Interviewer: The target is a bacterial Sel1 repeat family protein, possibly just one domain of it: MTDLHIKALDLAREGKWHEAHHLVERQSDQTSCLIHGYLHRVEGDISNAKYWYRRAGEGMPDNTLAEELRCLYKVAKSAKKRQRQ

The starting minibinder, 78 residues long, is: SKFDGLSEAEAEAVASSLEEHVEAYRRAIASGLLSGAEARAAREREYRARYNLRELARGLPPEYSEVRERIVRLLIAF

Backbone model:
């Protein structure tokens, strides 16, 4: 079963912004909120990005988009490993 | 810059995401269906997306000439 987080990140990395956004826009878990905030960083809506990072319990990071995308893959993969199968 | 360190494929993906937004805002403005406040907000967002496309292009490594040329063509076409 494909992880929703990995799927959203793959779509974002492919430039399919609205498809990625659709997957996470109704999700409230921490990883989905981080991805949601990242998507708003990509489009340049910084206040909305800060909102979603805050929903995740974090501040919007002071890193590059490339660094954040790589971090989000790590976060999503760690969350997947913690799931009971 | 927030665009530092992107691979060529990642830079193209970011450019595509910004292009989607410029086109969506332009279409919404052209529809005639937005209120005055909504139209002003859409124009601001369109400007921000265009600004970010310019900044992406400025920050690209010299070897990413195809992505840079694509962005320039997009900005001219808008």

Where does it sit?

Designer: Against target helices and loops around Ala12 to His18, Tyr38 to Asp45, and Thr64 to Ala66. Every structure and outcome here is computed, not measured. Each mutant is built on and compared with the incumbent, the best design so far.

Interviewer: Does E20R bind better or worse than the start?

Designer: Far worse, by prediction. Glu20, in the binder's first helix, hydrogen-bonds to target His18. Arginine reverses the charge and probably spoils that pairing, though the mutant cannot be placed reliably.

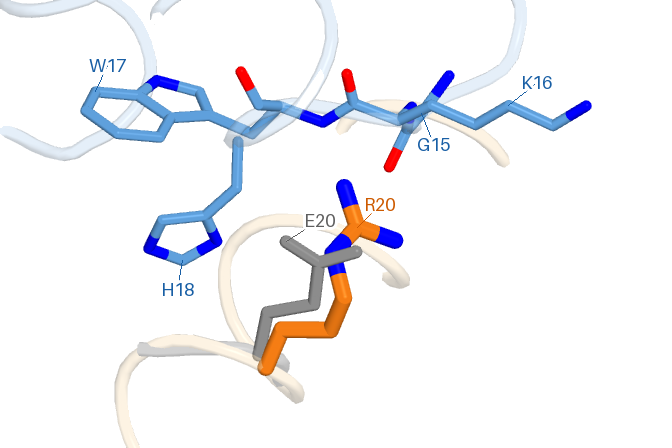
E20R overlaid on the earlier pose near target Trp17 and His18, with the old side chain gray, the new orange and target residues blue. Dashes in these pictures mark polar contacts in a single prediction; a bond that most other predictions lack is treated as absent in the text.

Interviewer: What happens to affinity with D4E?

Designer: Predicted affinity falls. Binder loop residue Asp4 only grazes target Thr64 and Ala66, which doesn't explain why a longer acid leaves the pose uncertain.

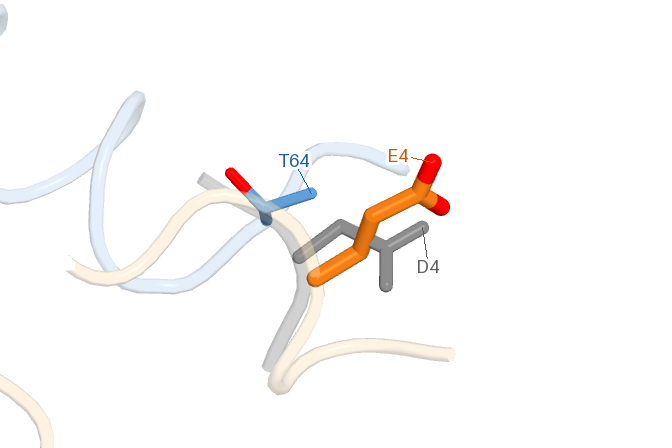
D4E beside target Thr64.

Interviewer: Does E10V help, hurt or do neither?

Designer: It hurts badly in the prediction, and no dependable pose emerges. Glu10, in the binder's first helix, forms a salt bridge with target Arg70 that valine cannot make.

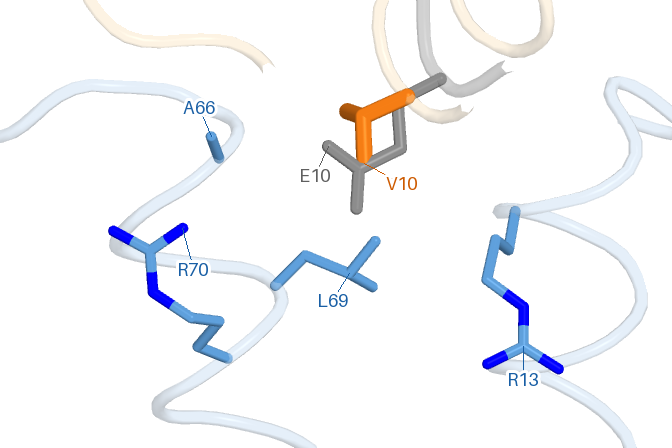
E10V with target Arg13, Ala66, Leu69 and Arg70.

Interviewer: What does L18V do to binding?

Designer: It weakens predicted binding. Leu18, on the same binder helix, rests against target Glu43. Valine may be too short to reach, though the mutant's placement is unclear.

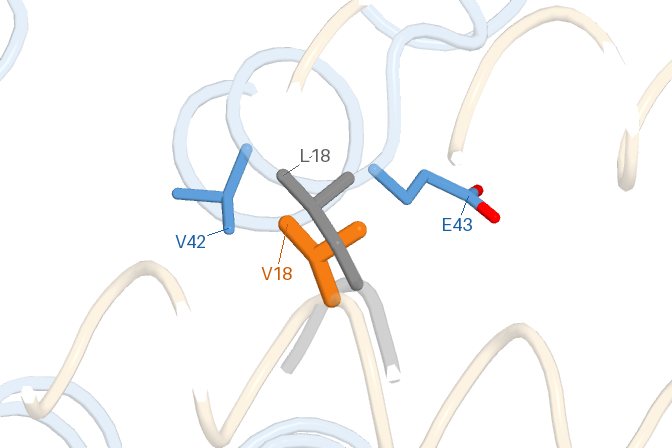
L18V near target Val42 and Glu43.

Interviewer: Is H21F a better or worse one to order?

Designer: Worse; modelled binding drops sharply, with no settled pose. Binder His21, in the first helix, lies against target Trp17 and hydrogen-bonds to Glu43. Phenylalanine keeps a ring but offers that acid no polar partner, a likely cost.

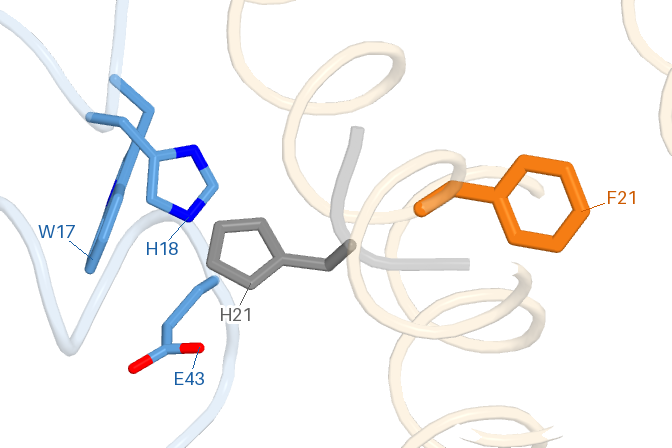
H21F overlaid on the earlier pose near target Trp17, His18 and Glu43.

Interviewer: How does affinity respond to S17T?

Designer: Predicted affinity rises greatly. Ser17, in the binder's first helix, contacts target Trp17; threonine also reaches Val42. Its extra methyl plausibly fills space between those hydrophobic side chains. Binder Glu20 loses its hydrogen bond to target His18, yet this becomes the incumbent.

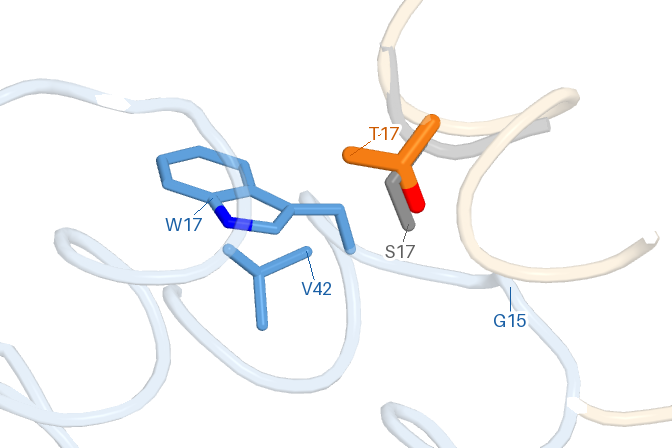
S17T among target Gly15, Trp17 and Val42.

Interviewer: How would you rate F3I?

Designer: It is expected to hurt greatly. Binder loop residue Phe3 leans on target Leu65. Branched isoleucine may cover that leucine less well than a flat ring, but its pose is unreliable.

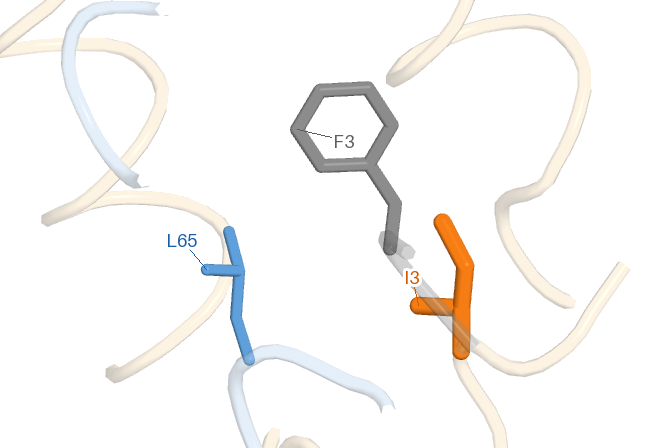
F3I overlaid on the earlier pose beside target Leu65.

Interviewer: What is the effect of K2S?

Designer: Much weaker computed binding. Binder loop residue Lys2 lies along target Leu65 and hydrogen-bonds to the backbone of Arg41. Serine keeps only the backbone-to-backbone bond with Leu65, suggesting that lysine's reach matters. Binder Glu20 regains its bond to target His18 without making up the loss.

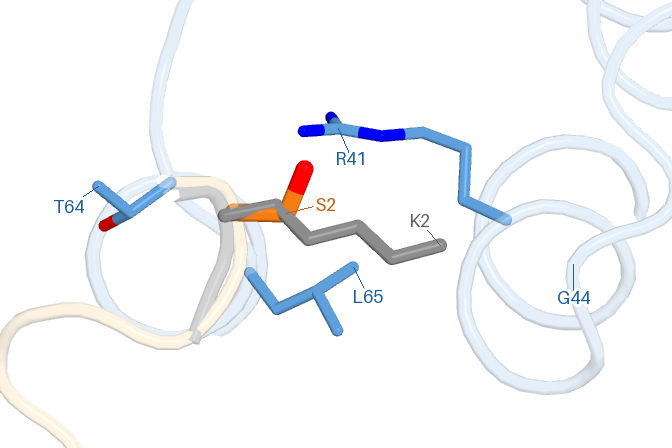
K2S with target Arg41, Gly44, Thr64 and Leu65.

Interviewer: Does E20P bind better or worse than the incumbent?

Designer: Far worse in the model, with no trustworthy placement. Binder Glu20 now only skims target Gly15 and His18, so I suspect proline's disruption of the helix more than any lost contact.

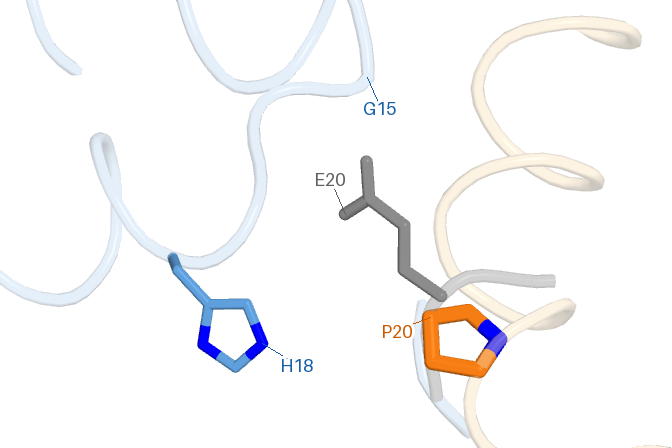
E20P near target Gly15 and His18.

Interviewer: Where does affinity go with D4F?

Designer: Steeply down, by prediction, and the pose is unresolved. Binder Asp4's faint contacts again explain little. Since both glutamate and phenylalanine lose, aspartate may help shape the loop.

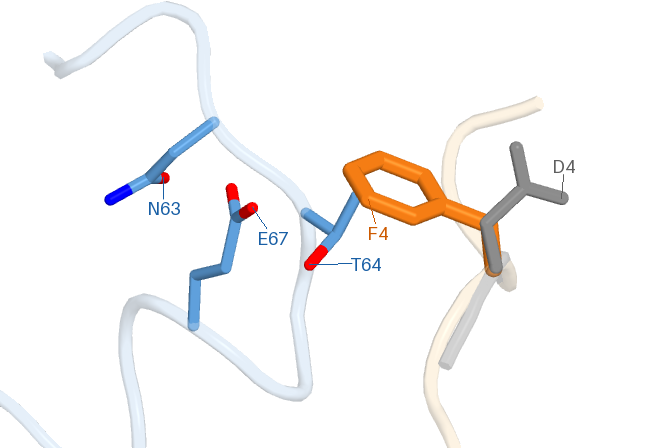
D4F overlaid on the earlier pose near target Asn63, Thr64 and Glu67.

Interviewer: Is H21R helpful, harmful or neutral?

Designer: Helpful, as modelled. Arginine retains histidine's contacts with target Trp17 and Glu43 and turns the hydrogen bond to that acid into a salt bridge, probably the reason for the gain. Binder Glu20 also settles against target Trp17 and hydrogen-bonds to the backbones of Trp17 and His18. The incumbent is now S17T+H21R.

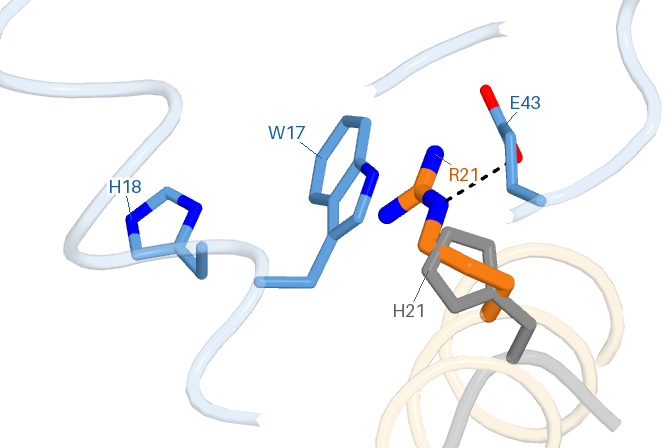
H21R with target Trp17, His18 and Glu43.

Interviewer: What does P61S do?

Designer: It weakens predicted binding. Neither proline nor serine at this binder loop position touches the target consistently, so the contacts don't explain it.

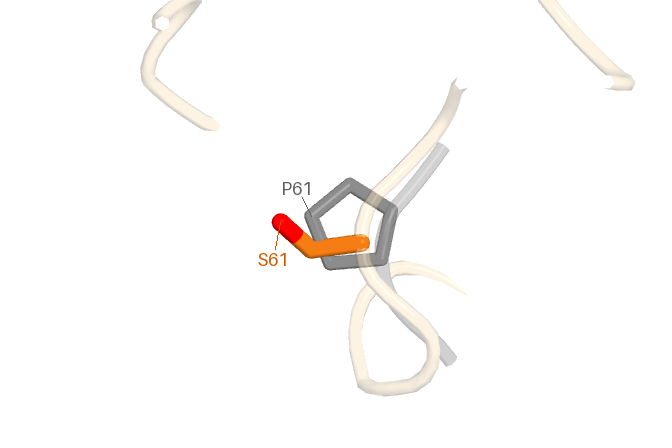
P61S, with no target residue close enough to draw.

Interviewer: Would A13D bind better or worse?

Designer: Predicted binding is far worse. Ala13, in the binder's first helix, sits against target Glu14. Aspartate adds bulk and like charge, so crowding or repulsion is plausible, though there is no firm pose to check.

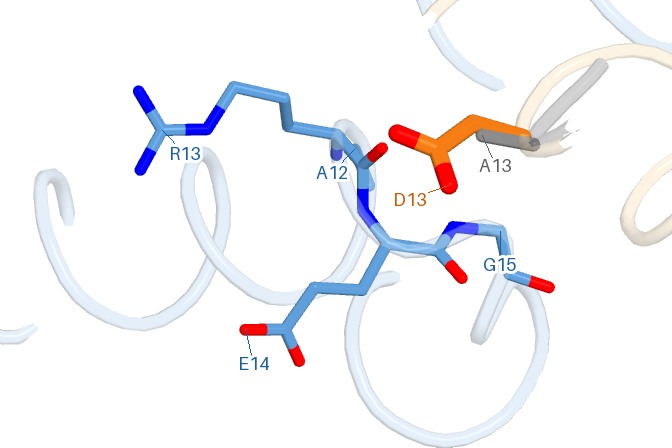
A13D overlaid on the earlier pose beside target Ala12 to Gly15.

Interviewer: What happens to affinity with S16V?

Designer: Computed affinity falls. Ser16, on that same binder helix, fits against target Gly15, which valine hardly meets. Binder Glu20 also loses its packing against target Trp17 and His18, so the branched side chain may shift the local fit.

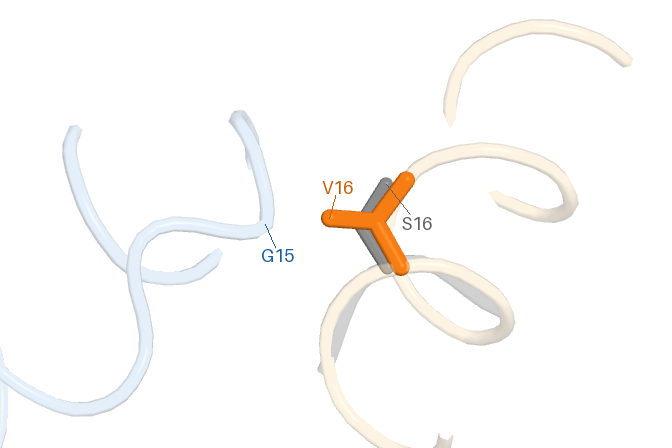
S16V beside target Gly15.

Interviewer: Does V14M help or hurt?

Designer: It helps predicted binding. Val14, in the binder's first helix, contacts target Val42; the longer, flexible methionine also reaches Leu65, apparently bridging two hydrophobic spots. Binder Asn52 gains a hydrogen bond to target Val42's backbone, while binder Lys2 loses its bond to target Arg41. The incumbent becomes V14M+S17T+H21R.

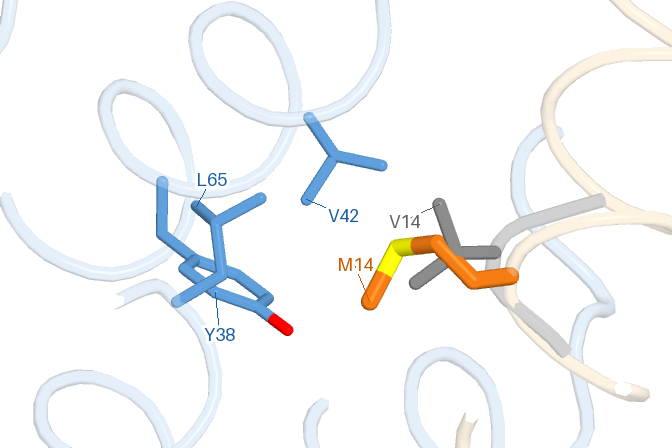
V14M among target Tyr38, Val42 and Leu65.

Interviewer: How does N52L affect binding?

Designer: It greatly weakens modelled binding and leaves the placement doubtful. Leucine's side chain cannot make the hydrogen bond from Asn52, in the binder's second helix, to target Val42's backbone, which may be an important anchor.

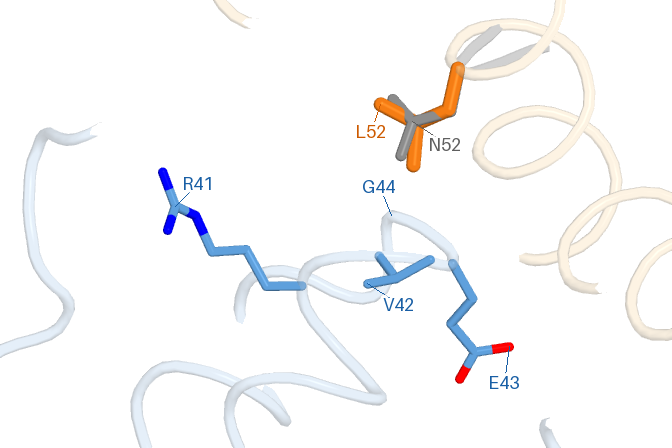
N52L overlaid on the earlier pose near target Arg41 to Gly44.

Interviewer: Is Y25K better or worse?

Designer: Far worse, by prediction. Tyr25, in the binder's first helix, presses against target Glu43 and hydrogen-bonds to it. Lysine scarcely contacts that acid, so opposite charge seems a poor substitute for tyrosine's fit.

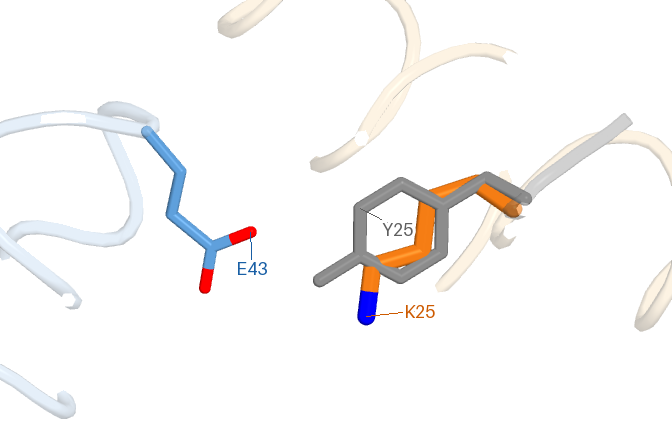
Y25K beside target Glu43.

Interviewer: And affinity with L18R?

Designer: It is predicted to fall sharply, with no clear pose. Although binder Leu18 adjoins the target's acidic Glu43, arginine loses, as valine did. Leucine's size and shape may be what fits here.

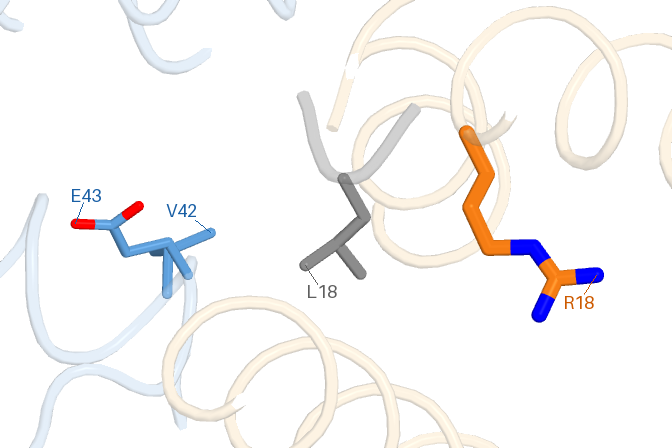
L18R overlaid on the earlier pose near target Val42 and Glu43.

Interviewer: How does L6V rate?

Designer: It hurts computed binding badly. Binder loop residue Leu6 nestles against target Ala66. Shorter valine may leave a gap, though the mutant's position is uncertain.

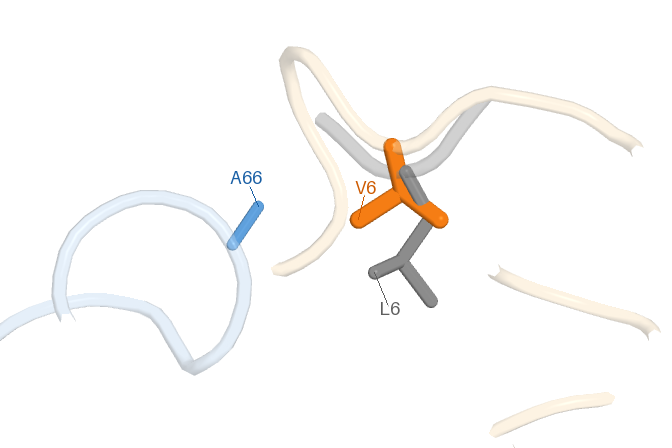
L6V overlaid on the earlier pose beside target Ala66.

Interviewer: Which design comes out on top?

Designer: V14M+S17T+H21R, which has a confidently modelled interface and is predicted to bind far better than the start: SKFDGLSEAEAEAMASTLEERVEAYRRAIASGLLSGAEARAAREREYRARYNLRELARGLPPEYSEVRERIVRLLIAF

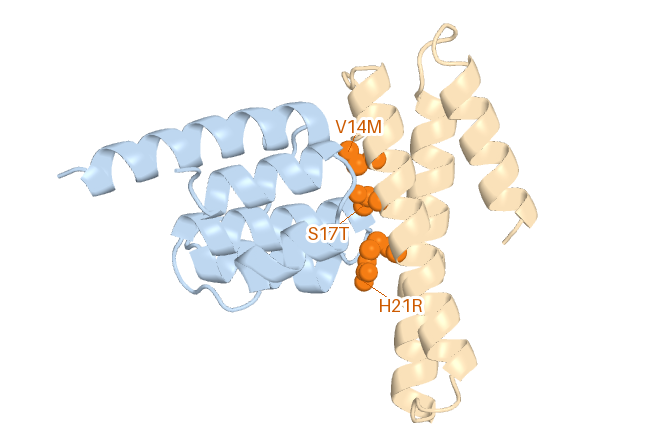
The final complex, target pale blue and binder pale orange, with the V14M+S17T+H21R side chains as orange spheres.

Interviewer: So what does this target want from a binder?

Designer: The predictions favor hydrophobic cover for target Trp17, Val42, Leu65 and Ala66. The binder supplies it with threonine's methyl at 17, a long methionine at 14, an aromatic ring at 3 and leucine at 6. Around target Glu43, they favor binder Arg21 for charge, Tyr25 for a hydrogen bond and Leu18 for shape. Binder Lys2, Thr17, Glu20 and Asn52 hydrogen-bond to the target's backbone, and binder Arg45, never varied, forms a salt bridge with target Asp45.

They also favor keeping binder Ala13 and Ser16 small, and retaining Asp4, Glu10 and Pro61, whose roles in the final complex are less clear. They argue against shortening the contacting leucines, putting proline at helical position 20, trading hydrogen-bonding side chains for hydrophobic ones, or adding positive charge merely because an acid is nearby.